The target is a DUF484 family protein from Robiginitomaculum sp., possibly a single domain of it.

Target sequence: MSEEHSAAIINLDSAARLRLEGKVRRLAMERDALIQTMRTNHASTAQIHGAVLALVDARDLGMLDQRLAGHVRQSLGADVLRVLVEGLQSPDHTRAIQGAPKGLVLRVMDGHNERLGPCQAYGPDVFGTEAEALRSEMLIRINVRGREGLFALGSRDRLTYRPDHGTDLAAFLARVVERLVAAWAPA

Starting nanobody, numbered sequentially along the chain: QVQLQESGGGSVQAGGSLTLSCAASGYTDFIIGMGWFRQAPGKENEGVAAINFFSGRTTYADSVKGRFTISRDNAKDTVYLRMNSLKPEDTAIYYCASYSFDLEGLSFKVYWGQGTQVTVSS

Co-folded model of the target and the binder:
Amino acid sequence: MSEEHSAAIINLDSAARLRLEGKVRRLAMERDALIQTMRTNHASTAQIHGAVLALVDARDLGMLDQRLAGHVRQSLGADVLRVLVEGLQSPDHTRAIQGAPKGLVLRVMDGHNERLGPCQAYGPDVFGTEAEALRSEMLIRINVRGREGLFALGSRDRLTYRPDHGTDLAAFLARVVERLVAAWAPA
Amino acid sequence: QVQLQESGGGSVQAGGSLTLSCAASGYTDFIIGMGWFRQAPGKENEGVAAINFFSGRTTYADSVKGRFTISRDNAKDTVYLRMNSLKPEDTAIYYCASYSFDLEGLSFKVYWGQGTQVTVSS
């Protein structure tokens, strides 16, 4: 598109405004087609998009928790998903979002920002009663208004999370989640 | 806000090759994927190739399969379009686009480059 399509076009009569509105609709349809082209790139792109939309559409902490425990967990292929925040009092009726005692993140992560591999002895501190059935984990540090936290995925399959795997998708979602929990969690 | 800078356009004869590059810069966005689109005079915008940044998978328009290759520098937010066996019908303005998530606005965005001209002579 040429830069000569300037602001002067915007100050036009009714007929010209209808033509501009038609052009804007075509551009929006082209944008949507471009998004669709990138979505058909791979199933993981569609899963990321759906997972993020499920999260950002949540209207309160309870809904956010439900989306994390359900749709987002399933999109990531995890058997268990937890979001732990140090110093947060665990809300009633949540499954994924929970408070954690101060110092848990330091103990579990030992200074690392991300960990993947076989589940460790601290499993019950991270995954609660479900830890017994889990065999592999992916743990990502988060920060919720200055509080240490964890975005934690667990699998009953030993091979789901291996130390040589990438974390790019989970790290991305962890950044989205930490901002959303900060928006809804009590101070 | 993501800014995209294309380079590598120009004129070649039919059968020739060109490589386009697109460098993304910006502050807060996660890039989900990048792609190349083209618009020839009098034609609609056409998707040419795209690459997913999480999976590394690529897609191509049927008209360019086997001739064009999209690739990414894993250390940078830069993608390349290697165009071989160019034909006059490949003549177009080529635009880089990114599909990104803006963490500040919590929304998906599509960003466009300024475009680079590719001209293939008979």
């Amino acid at each position: 598109m040429s830069e000569e399509h300037s602001a002067a076009i915007i100050n036009l009569d009714s007929a010209a405004r209808l033509r501009l509105e038609g052009k804007v609709r075509r551009l929006a349809m082209e944008r949507d087609a471009l998004i669709q082209t990138m979505r058909t790139n791979h199933a993981s792109t569609a899963q990321i998009h759906g997972a993020v939309l499920a999260l950002v559409d949540a209207r309160d902490l309870g809904m956010l928790d439900q989306r994390l425990a359900g749709h987002v967990r399933q999109s990531l292929g995890a058997d268990v998903l937890r979001v732990l925040v140090e110093g947060l009092q665990s809300p009633d009726h949540t499954r994924a979002i929970q408070g954690a005692p101060k110092g848990l993140v330091l103990r579990v992560m030992d200074g690392h920002n991300e960990r993947l591999g076989p589940c460790q002895a601290y499993g019950p501190d991270v995954f609660g009663t479900e830890a017994e059935a889990l065999r592999s984990e992916m743990l990502i540090r988060i920060n919720v208004r200055g509080r240490e936290g964890l975005f934690a995925l667990g699998s009953r399959d030993r091979l789901t999370y291996r130390p040589d795997h990438g974390t790019d998708l989970a790290a991305f979602l962890a950044r989205v989640v930490e901002r959303l929990v900060a928006a809804w969690a009590p101070a | 806000q993501v800014q995209l800078q294309e380079s590598g356009g120009g004129s070649v004869q039919a059968g020739g090759s060109l490589t386009l590059s697109c460098a993304a810069s910006g502050y807060t966005d996660f890039i989900i994927g990048m792609g190349w689109f083209r618009q020839a005079p009098g034609k609609e915008n056409e998707g040419v190739a795209a690459i997913n940044f999480f999976s590394g998978r690529t897609t191509y328009a049927d008209s360019v399969k086997g001739r064009f290759t999209i690739s990414r520098d894993n250390a940078k937010d830069t993608v390349y379009l290697r165009m071989n066996s160019l034909k006059p019908e490949d003549t177009a303005i080529y635009y880089c686009a990114s599909y990104s998530f803006d963490l500040e606005g919590l929304s998906f965005k599509v960003y466009w480059g300024q475009g680079t001209q590719v001209t293939v002579s008979s």

All the structures here are computed, so every effect on binding is a prediction and not a measurement.

What does R57D, a charge reversal in the binder's CDR2, do in the first round? It outperforms the starting design in silico and becomes the baseline. The arginine rested against target H42, whereas the aspartate sits in a shifted pose and makes a backbone hydrogen bond with target N41. A backbone bond needs no particular side chain, so the benefit may come from a shorter residue letting CDR2 settle differently.

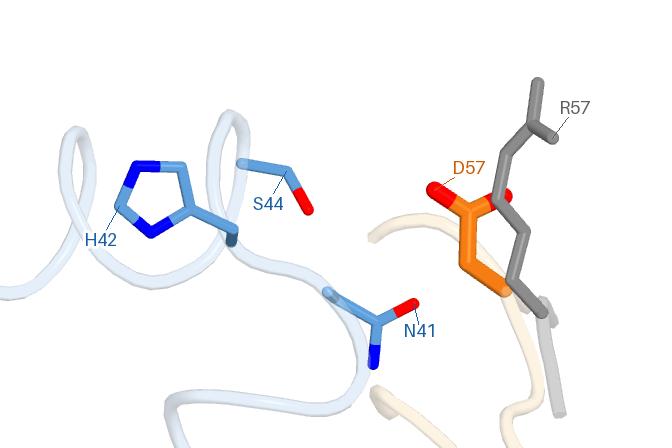
R57D beside target N41, H42 and S44, with the old side chain in gray, the new one in orange and target residues in blue. Dashes in these pictures mark polar contacts in a single prediction; the text follows the consensus of the predictions, so the two can differ.

How does the design respond to L103K in CDR3? Predicted affinity falls sharply, and the mutation is dropped. The leucine lies against target R175, V176 and R179, while the lysine variant cannot be placed reliably. Arginines offer greasy stems for a leucine to lean on, but their charged tips probably repel a lysine.

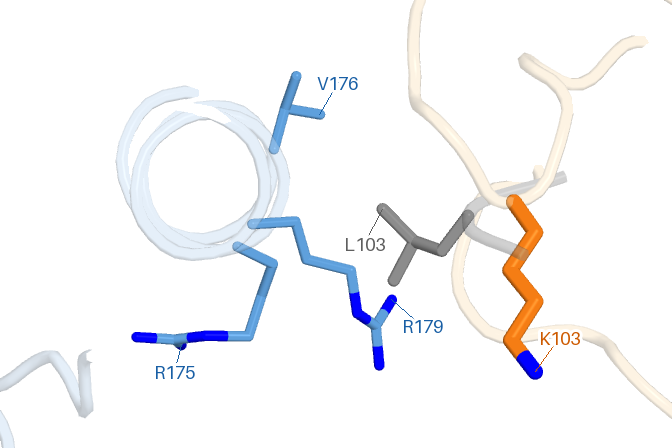
L103K, laid onto the earlier design's pose, with target R175, V176 and R179.

What happens with F53S+Y99N+E104D? The combination is predicted to be very damaging, and its binding mode is uncertain. In the baseline, binder F53 has no consistent contact and E104 only grazes target R179, but Y99 touches target L34 and M38 and hydrogen-bonds to H49. Shrinking that tyrosine is the natural suspect, although the three mutations cannot be separated.

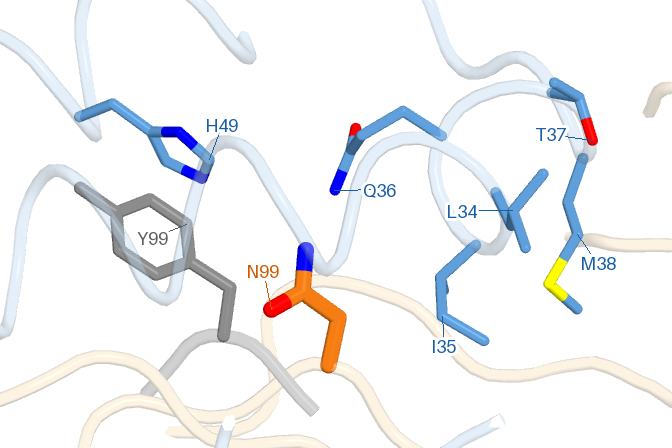
Y99N near target L34, I35, M38 and H49.

How does F108L, which swaps a CDR3 ring for a branched side chain, compare? It is predicted to be tolerated, with no real gain, so the baseline keeps F108. Leucine meets the same target residues, H49, V52 and L53, suggesting that this patch needs hydrophobic bulk more than aromaticity. As the pose shifts, binder I32 reaches target F172, binder D57 and T59 engage target H42, and binder Y99 leaves target L34.

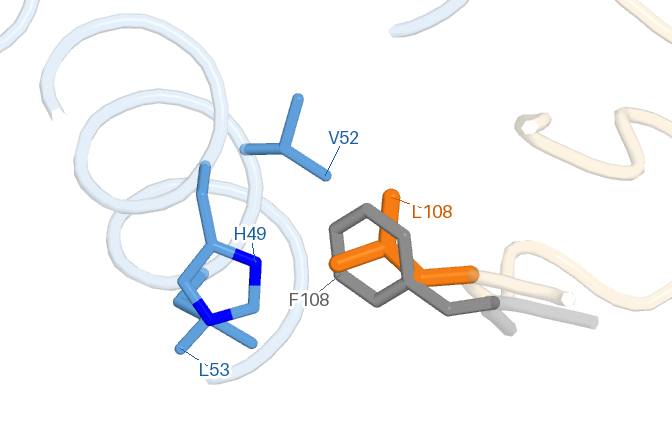
F108L with target H49, V52 and L53.

Where does G33I+F53V+F101I lead? The modelled interaction gets much weaker, and no dependable pose emerges. Binder G33 and F53 have no regular partners, whereas F101 spans target V52, V56, F172 and V176. Isoleucine may be too small to bridge that hydrophobic patch, though either companion mutation could also disturb the loops.

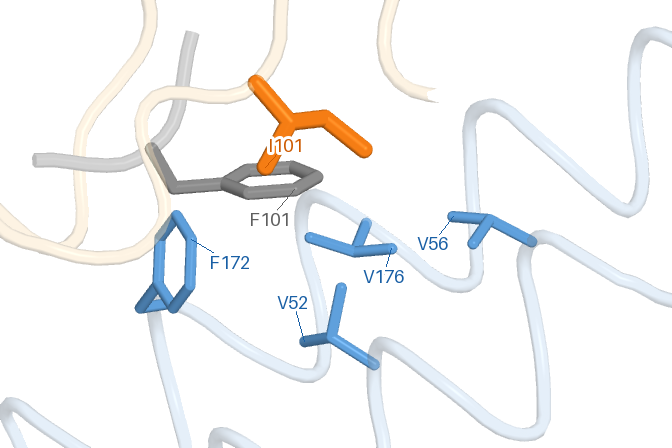
F101I with target V52, V56, F172 and V176.

What is the effect of F30V in CDR1? Predicted affinity rises, and V30 joins D57 in the baseline. The phenylalanine touched target F172 and R175, and the valine keeps only F172. In the adjusted pose, binder Y99 leaves target L34, but D57 hydrogen-bonds to target S44 and, through a backbone bond, to H42, which binder T59 also meets. The smaller residue may allow a better seating overall, though some of these contacts also appeared with F108L without a gain.

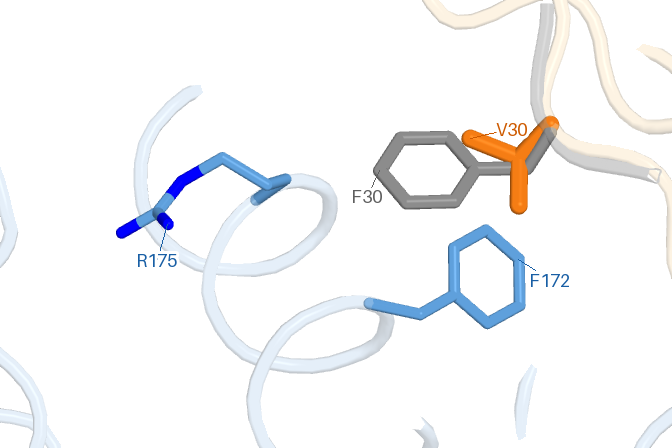
F30V beside target F172 and R175.

What follows from N52K+S55R+L103F? This variant underperforms badly in silico and lacks a trustworthy pose. Binder N52 and S55 had hydrogen-bonded to target T45 and S44, respectively, and long cationic side chains probably fit poorly in place of such short links. The bulkier residue at 103, where leucine met target R175, V176 and R179, may contribute too.

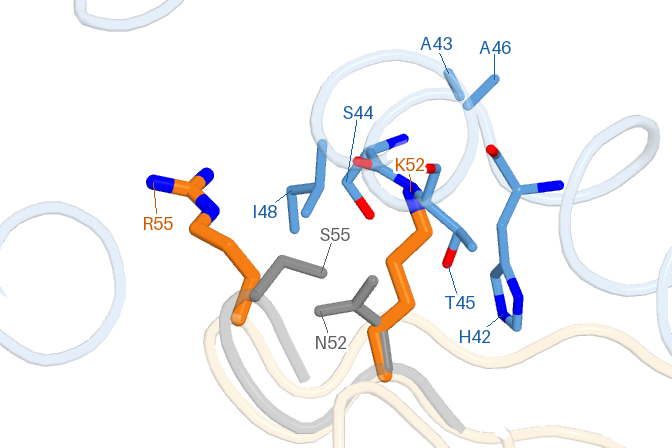
N52K and S55R, laid onto the earlier design's pose, near target H42, S44, T45 and I48.

What does F101V do on its own? It is predicted to be severely damaging, leaving the binder's placement unresolved. In this baseline, the ring lies against target V52, F172 and V176, joining two helical stretches. Valine is hydrophobic too, so the likely problem is lost reach and surface area, which would also fit the earlier variant containing F101I.

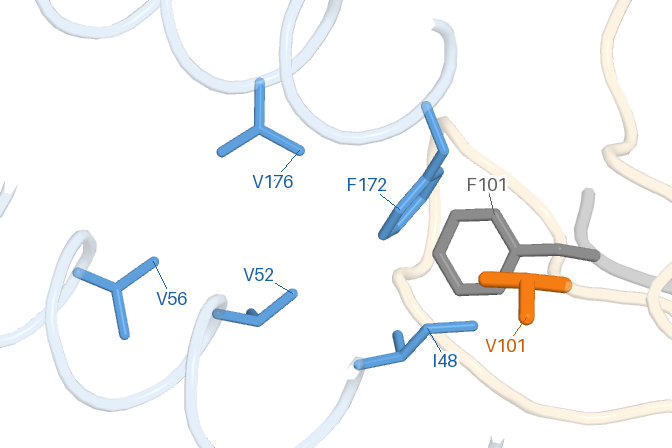
F101V with target I48, V52, V56, F172 and V176.

How does V30I+A97Y+F108P fare? Predicted affinity drops steeply, with no convincing model of the complex. Binder V30 had touched target F172, A97 had skimmed target L34, and F108 had covered target H49, V52 and L53. Proline could bend CDR3 while stripping away that cover, and tyrosine could crowd the base of the loop, but no single cause is isolated.

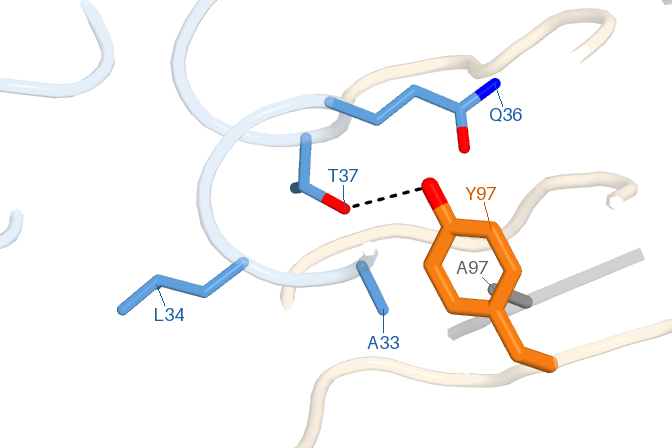
A97Y near target A33, L34, Q36 and T37.

What about the single mutation F108S? The modelled interaction becomes far weaker. Serine holds none of the ring's contacts with target H49, V52 and L53, and the pose moves. Binder Y99 loses target I35, binder V110 loses target R31, and binder D57 gives up its backbone bond to target H42. Since leucine was tolerated here, a sizeable hydrophobic side chain seems to be what steadies the binder.

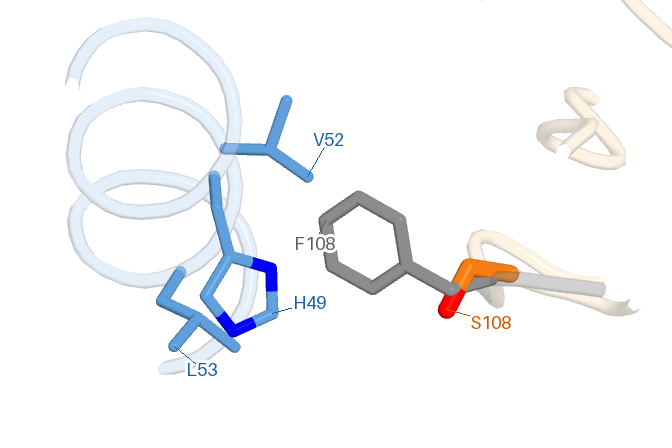
F108S with target H49, V52 and L53.

What comes of I32P+D57Q+L103P, with a mutation in each CDR? The trio underperforms by a wide margin in silico, and its pose is unreliable. It replaces binder I32, which touched target I48, D57, which bonded to target H42 and S44, and L103, which lay along target R175, V176 and R179. Prolines restrict the backbone and lack an amide hydrogen, so distorted loops are a plausible explanation.

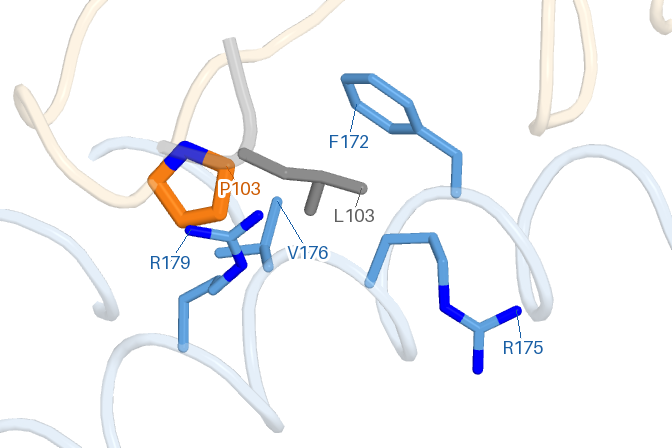
L103P with target F172, R175, V176 and R179.

How does T58V+Y99I+L106W compare with the baseline? Predicted affinity is much lower, and the binder finds no well-defined position. Binder T58 only brushed target H42, and L106 rested on target R179. Y99 did more, contacting target I35, M38 and T45 and hydrogen-bonding to H49. Isoleucine cannot make that side-chain bond, though the large tryptophan may be just as responsible.

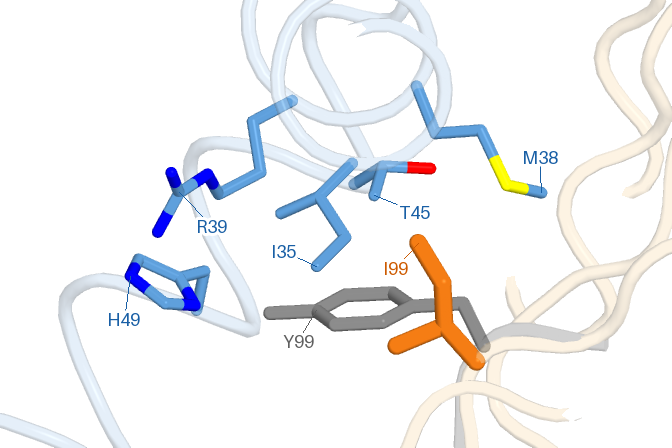
Y99I, laid onto the earlier design's pose, with target I35, M38, R39, T45 and H49.

What does N52R alone change? It is predicted to be highly damaging, even though the arginine keeps the hydrogen bond to target T45 and adds contact and a bond with target T40. The cost appears among other binder residues: D57 loses its backbone bond to target H42, T59 leaves target N41, and Y99 leaves target T45. A long side chain here seems to gain local contacts by displacing its neighbors.

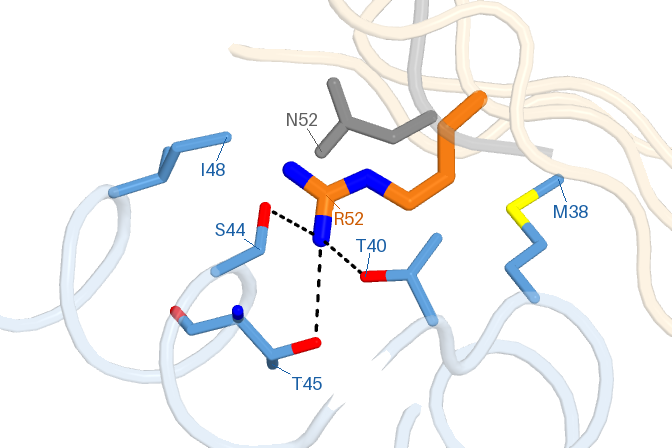
N52R near target M38, T40, S44, T45 and I48.

What is the result of G33F+Y99E+S100T? The modelled interaction gets stronger, and all three mutations enter the baseline. Binder G33 hardly reached target M38, but F33 covers target I35, M38 and T45, the surface that Y99 used to occupy. E99 trades those contacts and the bond to target H49 for a salt bridge with target R39, while position 100 still has no consistent partner.

Elsewhere, binder I32 gains target F172 and framework F37 gains target I35 and M38, while binder T59 and V110 lose target N41 and R31. The new ring may free position 99 for charge pairing, but the credit belongs to the set.

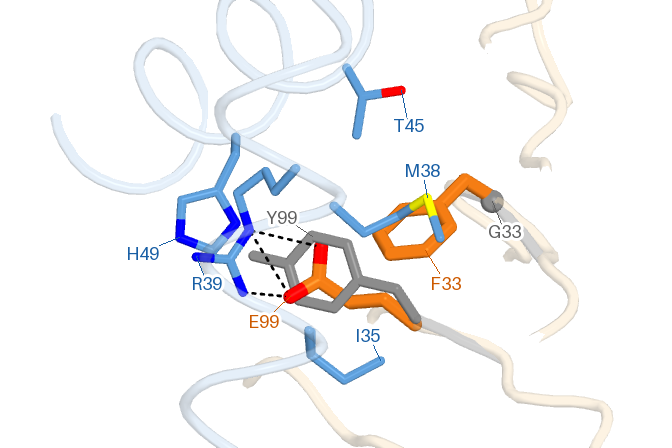
Y99E and G33F with target I35, M38, R39, T45 and H49.

How does F108R perform in this background? Predicted affinity plunges, and the pose becomes uncertain. Arginine brings a charge to the largely hydrophobic patch of target H49, V52 and L53 that the ring covered. Together with the leucine and serine results, this suggests that size alone is not enough and the side chain must also be nonpolar.

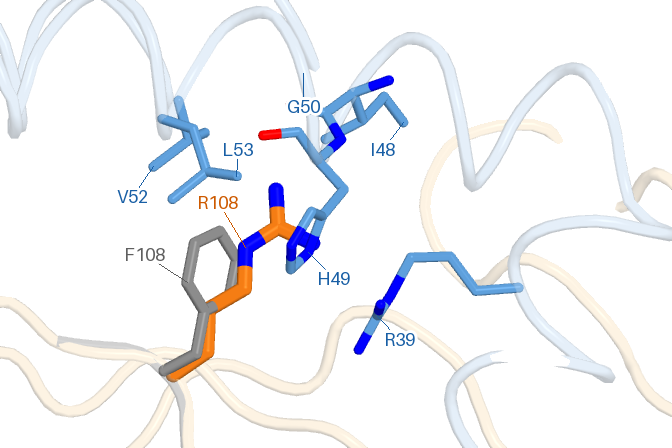
F108R, laid onto the earlier design's pose, near target R39, H49, V52 and L53.

What does E99V do to the current baseline? It underperforms heavily in silico, with no credible docking arrangement. Valine cannot form the glutamate's salt bridge with target R39, which supports a real role for that pairing in the model. Tyrosine served here in earlier baselines, so the position may need both reach and a suitable polar tip.

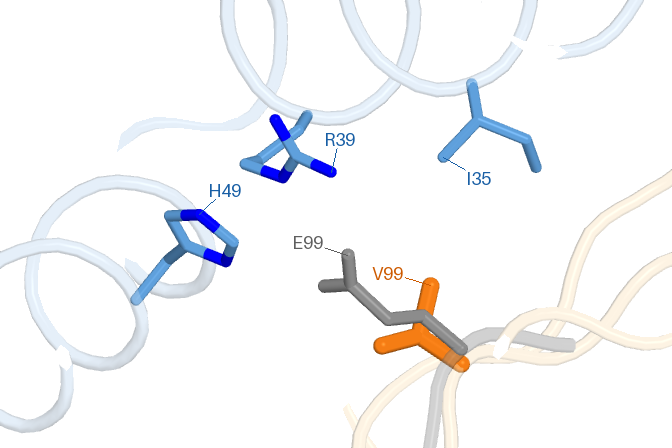
E99V, laid onto the earlier design's pose, with target I35, R39 and H49.

What is the effect of F54Y, which adds a hydroxyl to a CDR2 ring? It is predicted to be very damaging. Both rings contact target I48, D168, L169 and F172. Binder W112 loses target L34, but binder I32 gains target I48 and binder D57 gains a contact with target H42. These changes do not explain so large a fall, though burying a hydroxyl without a good partner is one possibility.

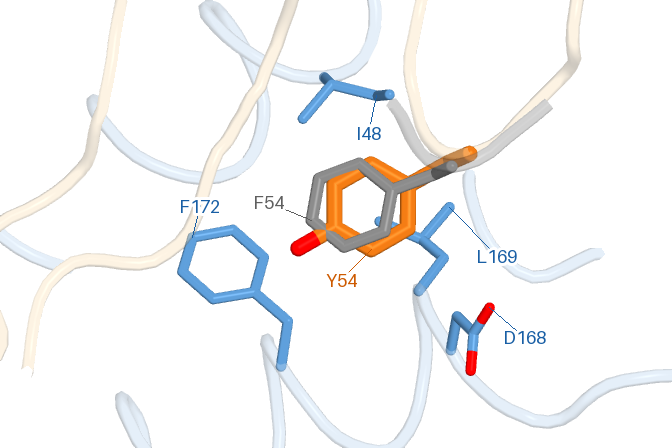
F54Y with target I48, D168, L169 and F172.

Where does N52Y+D57E+L103D leave the design? The modelled interaction weakens greatly, and the baseline stays. Binder Y52 touches target T45 but lacks the asparagine's hydrogen bonds to S44 and T45, and binder F33 loses T45 as well. E57 still bonds to target S44 but forfeits the backbone bond to H42. D103 only grazes target R175 and R179, where leucine met both, along with F172 and V176, and made a backbone bond to R179. Opposite charge seems not to replace that hydrophobic fit, though the blame cannot be divided.

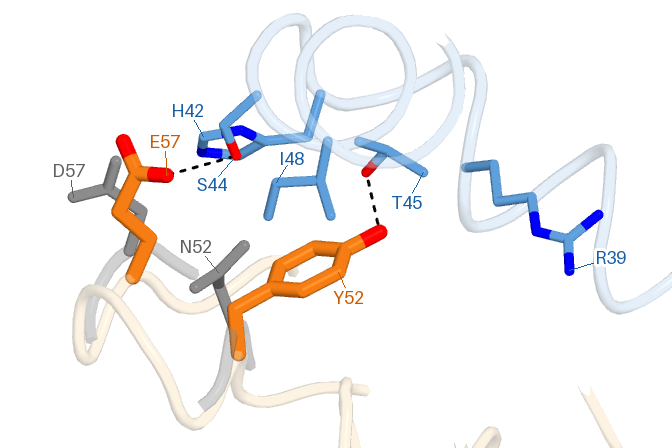
N52Y and D57E near target R39, H42, S44, T45 and I48.

The best design overall carries F30V+G33F+R57D+Y99E+S100T. It far outperforms the starting nanobody in silico, although confidence in its modelled interface is only moderate.

Final sequence: QVQLQESGGGSVQAGGSLTLSCAASGYTDVIIFMGWFRQAPGKENEGVAAINFFSGDTTYADSVKGRFTISRDNAKDTVYLRMNSLKPEDTAIYYCASETFDLEGLSFKVYWGQGTQVTVSS

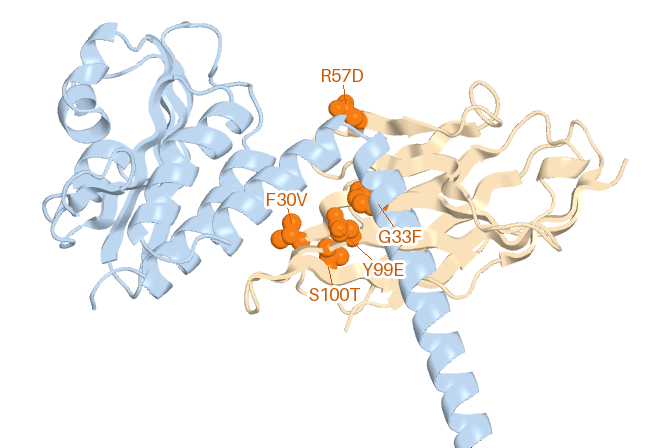
The final complex, with the target in pale blue, the binder in pale orange and side chains that differ from the start as orange spheres.

For this target, the predictions favor a hydrophobic core laid across its helices. That means phenylalanine at binder 54 against target I48, L169 and F172, and a large ring at binder 101 against target V52, V56, F172 and V176. Binder 103 suits leucine, beside target V176 and the stems of R175 and R179, while binder 108 takes phenylalanine or leucine against target H49, V52 and L53. At the edge, valine is preferred to phenylalanine at binder 30.

Around that core, the models favor binder F33 over target I35, M38 and T45, in company with binder E99 pairing with target R39. Framework F37 and W112 add cover around target L34 and I35. Short polar residues at binder 52, 55 and 57 supply hydrogen bonds to target H42, S44 and T45.

The predictions argue against positive charge at binder 52, 103 or 108, against valine at 99 or 101 and serine at 108, and against a hydroxyl on the ring at 54. Loop prolines also look risky, though they appear only alongside other mutations.